The starting design was a helical minibinder of 73 residues, modelled against the glycine cleavage system H protein from Rhabditida.

Target: MAAASFMLTRALGLSLRAPVIATRCFSASAARFTDRYYTKKHEWISVSGKTGTVGISDFAQEALGDVVYVELPEVGATVAQGDAVGAIESVKAASDVYSPASGNVTEVNSEIEDTPGLINKSAYEKGWLYKLELSDADELKSLLNEDAYEKFKLEEAHDE

Starting design: DEEFRELLEAAAEVIRSGDPKLRERFLRRFRKLVERFGLEAYTRVFRLAKEMAPEYGFSPKEFRRGIFELIYQ

Predicted starting complex, target first:
Amino acid sequence: MAAASFMLTRALGLSLRAPVIATRCFSASAARFTDRYYTKKHEWISVSGKTGTVGISDFAQEALGDVVYVELPEVGATVAQGDAVGAIESVKAASDVYSPASGNVTEVNSEIEDTPGLINKSAYEKGWLYKLELSDADELKSLLNEDAYEKFKLEEAHDE
Amino acid sequence: DEEFRELLEAAAEVIRSGDPKLRERFLRRFRKLVERFGLEAYTRVFRLAKEMAPEYGFSPKEFRRGIFELIYQ
């Protein structure tokens, strides 16, 4: 960490002055992702147009440990918000995946079927599970945005 | 892959019977495969469970979860 100063010099001629040096310490402040919504069971959904992409949160993959198998829904299936649509098995845990929203499944991630560990390495990018065409976008209002999900995680830890 | 298929047959028998001696034998065989193949042993077991489950009257999920319980209980 570097302290940086700037000098403000005034040519007054008769007065003693110390230069004023200002230091700016910058940290990365804009790394938040504000377009994801979360369930209380740690699934996420990201929406572009009518298409939702679904995965599990980084918190969830950390709690699971090394993922070794994933069950994905079938392309063409109709799912409802809260349905158990898939499953994840790790070396230490097994969990169901509950759909964050209703719609028709349009795509499944074949890469994680071949390489389940991508869920651990890249939960929000390469580790997505399936995509669906949303049938009711108003359902997103019932989900947690990023800030609410962070608060939920903190409250869950304190209540347990 | 005959070793993994035989392991899945053994798993089905343990799940049906609940016999702790059969469970212990299953676990020894499973651990040997994990020593040889690492995480891939888990993945291959769960993939075969999906494929073989109907032969034993299970859904794929039921068989996977039954095997998971054998490993961790």

All structures and effects on binding described here were computed, not measured.

The binder met the target with its third and fourth helices. On helix 3, Leu39 lay against the target's Asp66 and Val68, Tyr42 against Val68 and Val91, and Phe46 against Val68, Tyr69 and Glu89. Thr43 hydrogen-bonded to the target's backbone at Val68, while Arg47 rested on Tyr69 and bonded to the backbone at Glu113 and Asp114.

On helix 4, Lys61, Arg64 and Arg65 formed salt bridges with an acidic patch on the target's strands, made of Glu71, Glu89 and Asp96. Further along, the binder's Phe68 and Tyr72 covered the target's stretch from Val91 to Ala94, mostly loop. This design was the first incumbent, the best so far on which each mutant was built and against which it was judged.

## Mutant 1

Tyr42Arg came out far behind in the prediction. The tyrosine ring had covered the target's Val68 and Val91, and the mutant found no reliable placement. A charged side chain was probably a poor partner for two nonpolar valines.

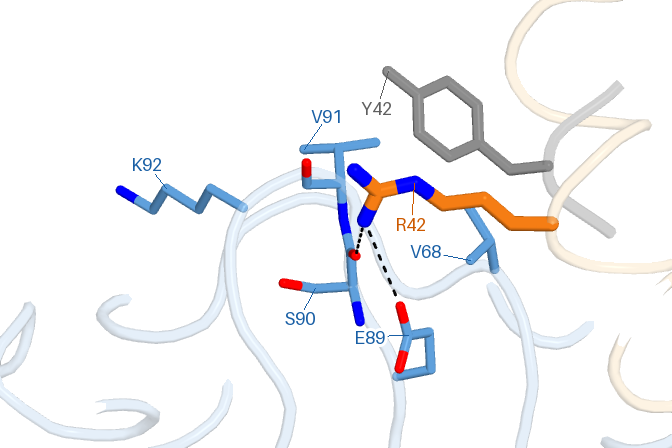
Tyr42Arg near the target's Val68 and Val91, with the old side chain gray, the new one orange and target residues blue. In every panel, a dashed line is a polar contact in that particular model; the text counts only contacts that most of the models share.

## Mutant 2

With Leu39Asn + Tyr42Val, the modelled interaction became much weaker, and the docking was uncertain. Both original residues had touched the target's Val68. One became polar and the other shorter, so either change could have eroded the nonpolar packing.

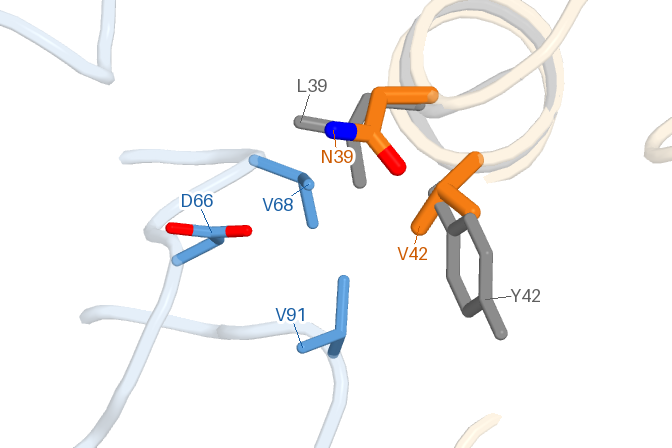
Leu39Asn + Tyr42Val, laid onto the earlier pose, by the target's Asp66, Val68 and Val91.

## Mutant 3

The predicted effect of Leu8Met + Tyr72His was positive, and this mutant became the incumbent. Position 8, on helix 1, had no steady target contact before or after. His72 kept tyrosine's hydrogen bond to the target's Val91 backbone and its contact with Lys92, but no longer packed against Val91. These contacts did not explain the gain, and neither change was tested alone.

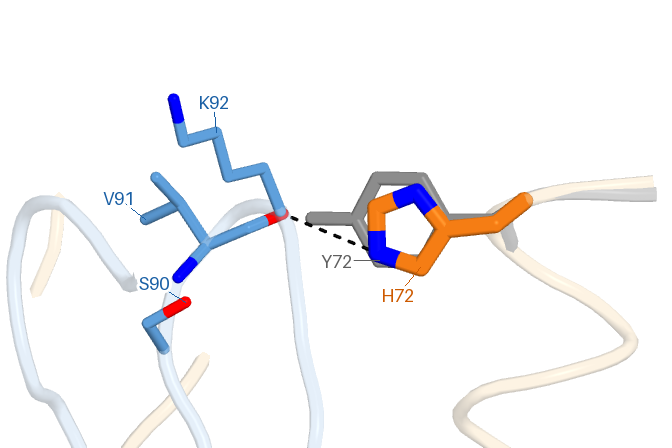
Tyr72His beside the target's Ser90, Val91 and Lys92.

## Mutant 4

Tyr42Arg, repeated on the new incumbent, again fell far behind in the prediction. This time arginine did lie against the target's Val68 and Val91, but the binder's Arg64 lost its packing on Glu89, and His72 its packing on Lys92. Reaching the valines was apparently no substitute for covering them with a ring.

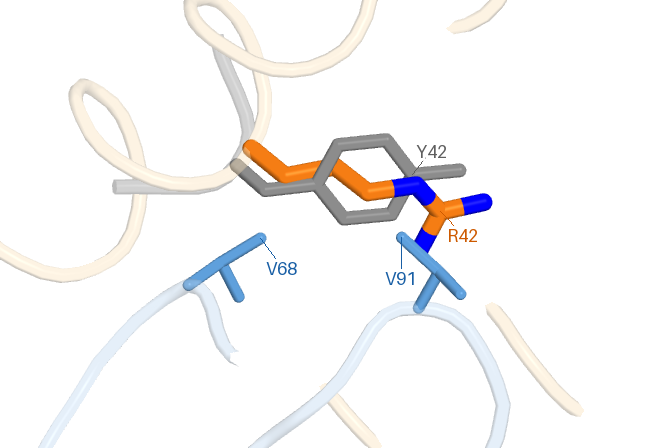
Tyr42Arg against the target's Val68 and Val91.

## Mutant 5

Arg47Tyr + Arg64Leu had a strongly negative predicted effect, leaving no dependable pose. Both arginines had rested on the target's Tyr69, with Arg47 bonding to the Glu113 backbone and Arg64 pairing with Glu71 and Glu89. Removing two positive charges opposite an acidic surface was a plausible cause.

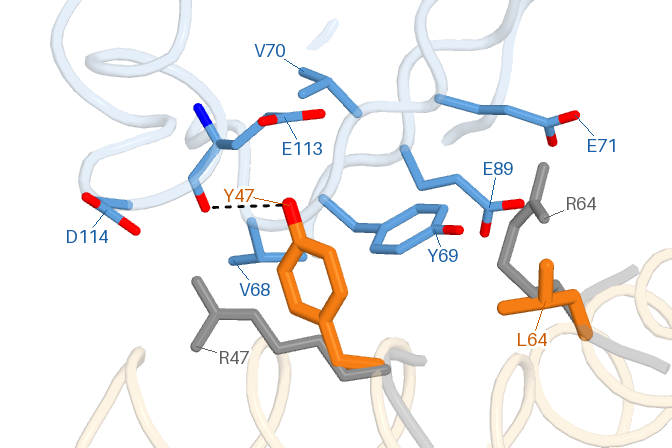
Arg47Tyr + Arg64Leu near the target's Tyr69, Glu71, Glu89 and Glu113.

## Mutant 6

The modelled interaction weakened sharply with Tyr42Phe + Lys50Leu, and the binder's position became uncertain. Phenylalanine preserved the ring that had faced the target's valines, and Lys50, on helix 3, had only grazed Tyr69. The old contacts offered little explanation, although losing another positive charge may have mattered.

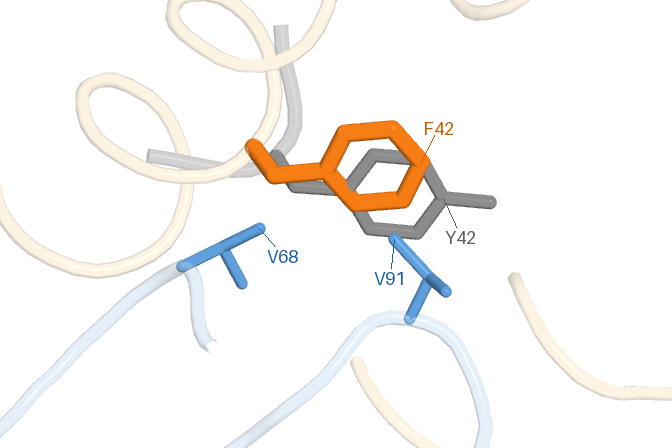
Tyr42Phe beside the target's Val68 and Val91.

## Mutant 7

Arg47Lys came out behind in the prediction. Lysine retained the charge and still leaned on the target's Tyr69, but the hydrogen bond to the Glu113 backbone disappeared. Arginine's longer reach and broad, hydrogen-donating tip therefore seemed to matter beyond charge alone.

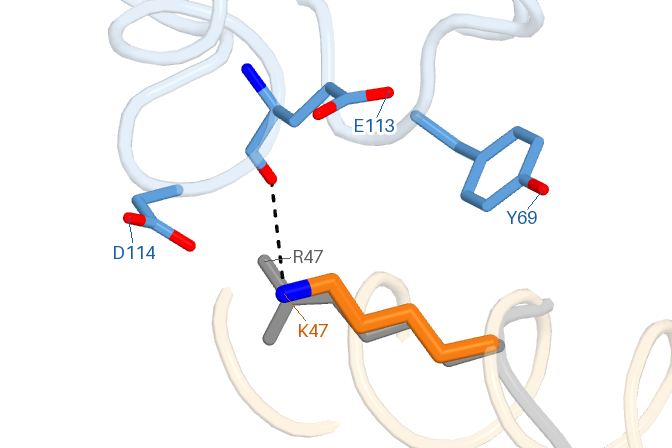
Arg47Lys near the target's Tyr69, Glu113 and Asp114.

## Mutant 8

For Leu39Phe + Arg47Tyr, the predicted effect was heavily negative, and no convincing complex emerged. A bulkier ring replaced the leucine beside the target's Asp66 and Val68, and the arginine that had bonded to Glu113 was removed again. The harm could not be apportioned between them.

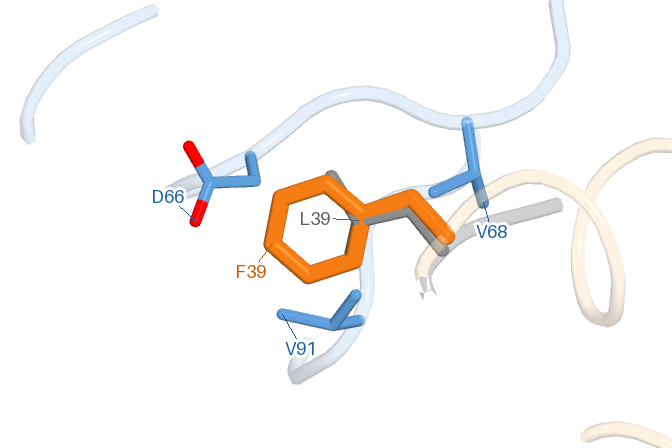
Leu39Phe by the target's Asp66, Val68 and Val91.

## Mutant 9

Phe46Leu alone made the modelled interaction much weaker. Phenylalanine had spanned the target's Val68, Tyr69 and Glu89, whereas leucine reached only Tyr69. Helix 4 suffered too: Lys61 lost its salt bridge to the target's Asp96, Arg65 its bridge to Glu89, and Arg64 its packing on Glu89. The ring probably helped seat both helices.

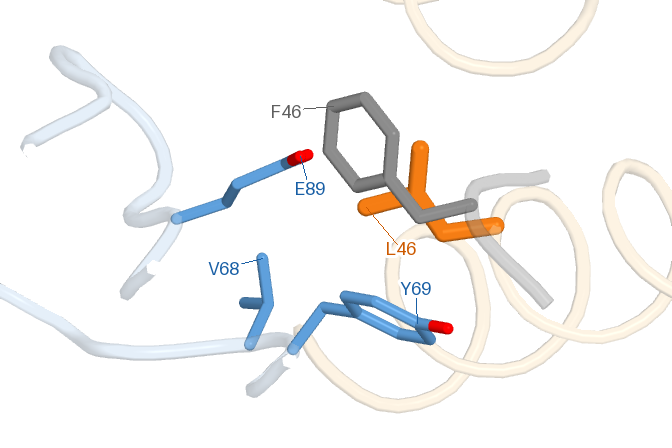
Phe46Leu facing the target's Val68, Tyr69 and Glu89.

## Mutant 10

Lys61Arg + Phe68Trp finished far behind in the prediction. Yet Arg61 kept the salt bridge to the target's Asp96 and added one to Glu71, while Trp68 extended the packing on Lys92, Ala93 and Ala94 to Ser90. The contacts did not account for the loss, a reminder that more contact need not mean a better fit.

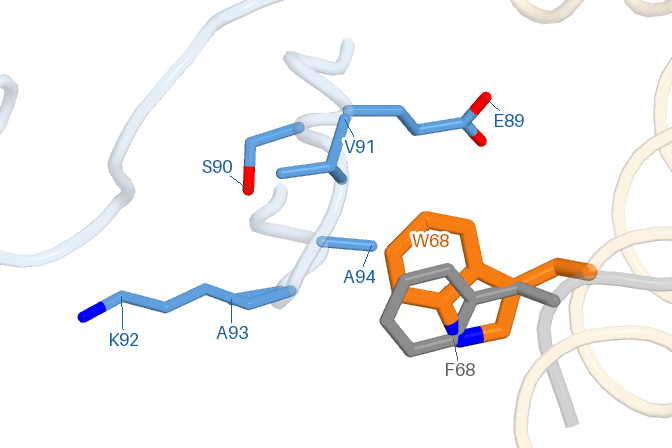
Phe68Trp along the target's residues from Glu89 to Ala94.

## Mutant 11

Arg31Tyr + Phe58Met strengthened the modelled interaction and became the incumbent. Neither position 31, on helix 2, nor position 58, in a loop, touched the target steadily before or after. An indirect effect through the binder's own fold was possible, but the contacts gave no explanation.

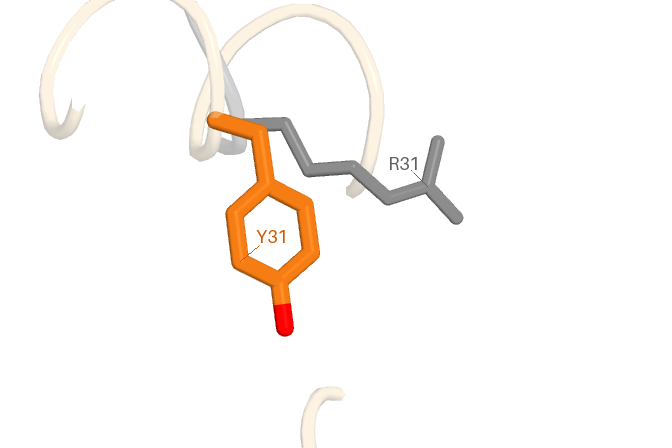
Arg31Tyr, with no target residue close enough to be drawn.

## Mutant 12

Tyr42Phe + Phe46Tyr came out about level in the prediction and was not kept. Phe42 still covered the target's Val68 and Val91, and Tyr46 still spanned Val68, Tyr69 and Glu89. The rings appeared to matter more than the hydroxyl, which also made Tyr42Phe unlikely to be the sole cause of the loss in mutant 6.

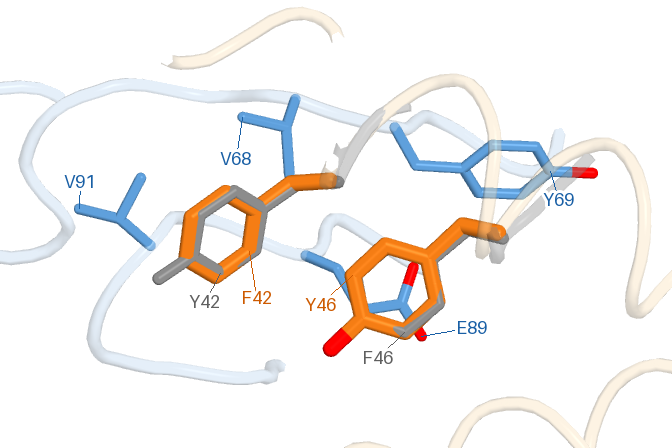
Tyr42Phe + Phe46Tyr against the target's Val68, Tyr69, Glu89 and Val91.

## Mutant 13

A large negative effect was predicted for Thr43Val + Arg64Gln, with no trustworthy docking. Valine lacked the hydroxyl with which threonine could bond to the target's Val68 backbone, and neutral glutamine could not form salt bridges to Glu71 and Glu89. Either loss might have been responsible.

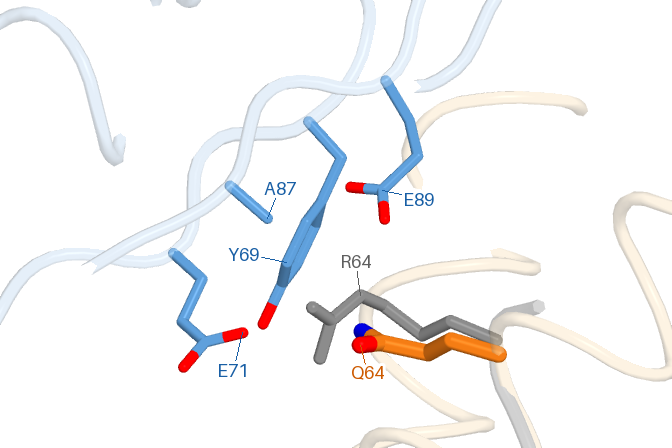
Arg64Gln, laid onto the earlier pose, near the target's Tyr69, Glu71 and Glu89.

## Mutant 14

Phe46Leu + Arg64Trp dropped far behind in the prediction and did not settle convincingly on the target. The leucine had already been costly alone, so the tryptophan's share was unknown, although it offered no charge to the target's Glu71 and Glu89.

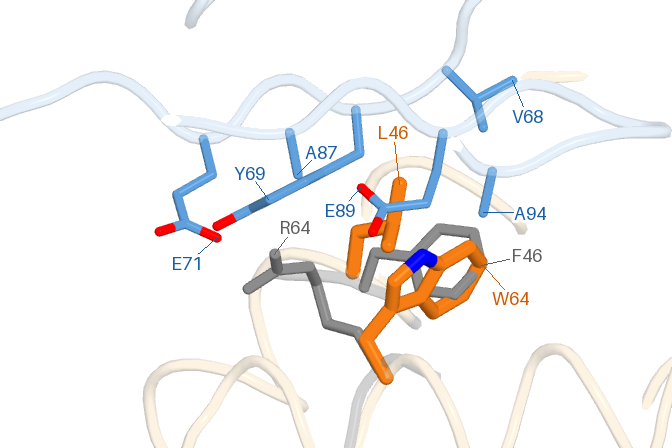
Phe46Leu + Arg64Trp, laid onto the earlier pose, by the target's Val68, Tyr69, Glu71 and Glu89.

## Mutant 15

Leu39Met + Arg65Lys left the modelled interaction far weaker. Methionine kept leucine's contacts and also reached the target's Val91. Lys65, however, held none of arginine's contacts with Glu89, Asp96 and Ala94. The binder's Lys61 also parted from Asp96, and Phe68 from Lys92. A loosened helix 4 was the likelier cause, though neither change was isolated.

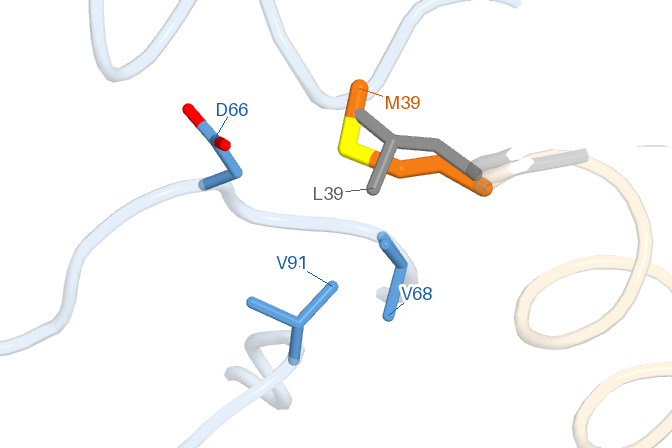
Leu39Met against the target's Asp66, Val68 and Val91.

## Mutant 16

The predicted effect of Thr43Met + Phe68Tyr was strongly negative. Tyr68 kept its packing and added hydrogen bonds to the target's backbone at Lys92 and Ala93. Met43 touched the target's Val68 and Pro116 but gave up threonine's hydrogen bond, and the binder's Arg47 lost its bond to Glu113. The losses on helix 3 may have outweighed the new bonds.

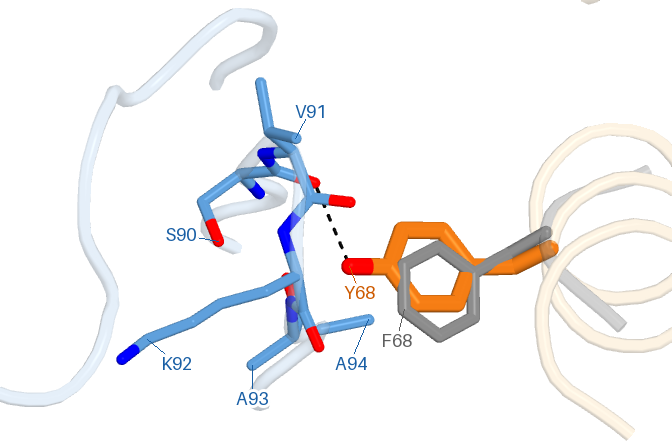
Phe68Tyr beside the target's Lys92, Ala93 and Ala94.

## Mutant 17

Lys61Glu put the design far behind in the prediction. The salt bridge to the target's Asp96 vanished, Arg65 lost its hold on Glu89 and Ala94, and Arg64 stopped packing on Glu89. A new bridge from the binder's Lys50 to Glu71 did not compensate. Repulsion between the glutamate and the acidic patch was the likely reason.

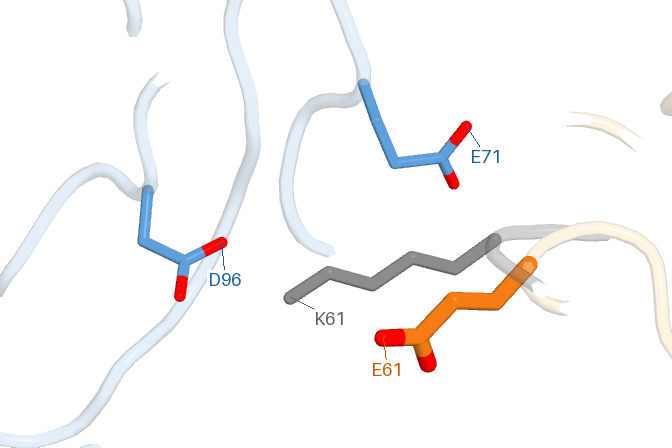
Lys61Glu near the target's Glu71 and Asp96.

## Mutant 18

Phe68Ser came out ahead in the prediction and became the incumbent. Serine gave up the ring's packing on the target's Lys92, Ala93 and Ala94 and instead hydrogen-bonded to Glu89. The binder's His72 gained a bond to the Ser90 backbone and packing on Ala93, while Lys61 let go of Asp96, and Arg65 of Glu89 and Ala94. The smaller side chain probably let the end of helix 4 settle more favorably against the loop.

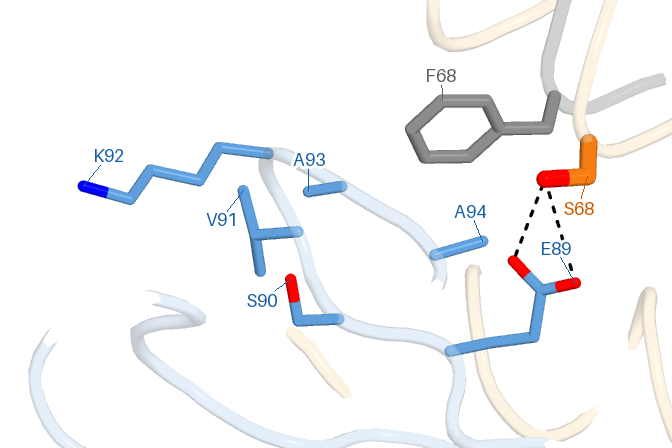
Phe68Ser near the target's Glu89 and residues Ser90 to Ala94.

## Mutant 19

With Phe46Met + Ser68Ala, the modelled interaction grew much weaker. Methionine, like leucine before it, touched only the target's Tyr69, losing Val68 and Glu89. Alanine had no hydroxyl for Glu89 and made no steady contact. Both losses probably contributed, and the return of the bridge from the binder's Lys61 to Asp96 did not offset them.

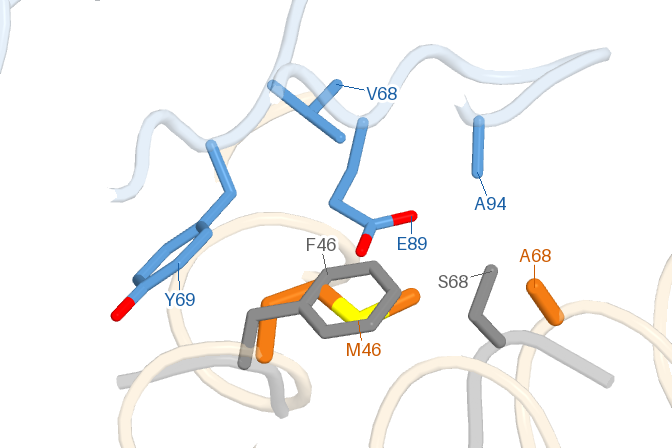
Phe46Met + Ser68Ala near the target's Val68, Tyr69, Glu89 and Ala94.

## The resulting design

The best design overall was mutant 18, carrying Leu8Met + Arg31Tyr + Phe58Met + Phe68Ser + Tyr72His. It came out far ahead of the start in the prediction, with a confidently modelled interface.

Final design: DEEFRELMEAAAEVIRSGDPKLRERFLRRFYKLVERFGLEAYTRVFRLAKEMAPEYGMSPKEFRRGISELIHQ

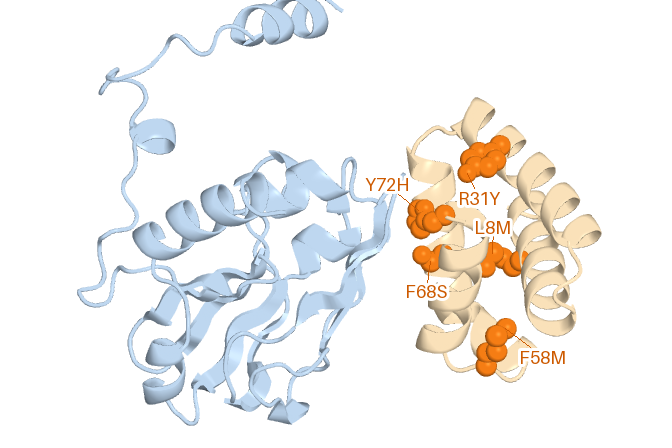
The whole final complex, with the target pale blue, the binder pale orange and side chains that differ from the start as orange spheres.

The predictions favored aromatic rings at binder positions 42 and 46, covering the target's Val68, Tyr69 and Val91, with Leu39 alongside. Around this core they favored Thr43 and Arg47 for hydrogen bonds to the target's backbone, and Arg64 for salt bridges to Glu71 and Glu89, although only Arg47 among these was changed alone. At the end of helix 4, they favored a small, polar Ser68 bonding to the target's Glu89, accompanied by His72 against the loop.

They disfavored arginine at binder position 42, leucine in place of the ring at 46, lysine at 47 and a negative charge at 61. The salt bridge from Lys61 proved dispensable, so avoiding repulsion there appeared to matter more than forming a particular ion pair.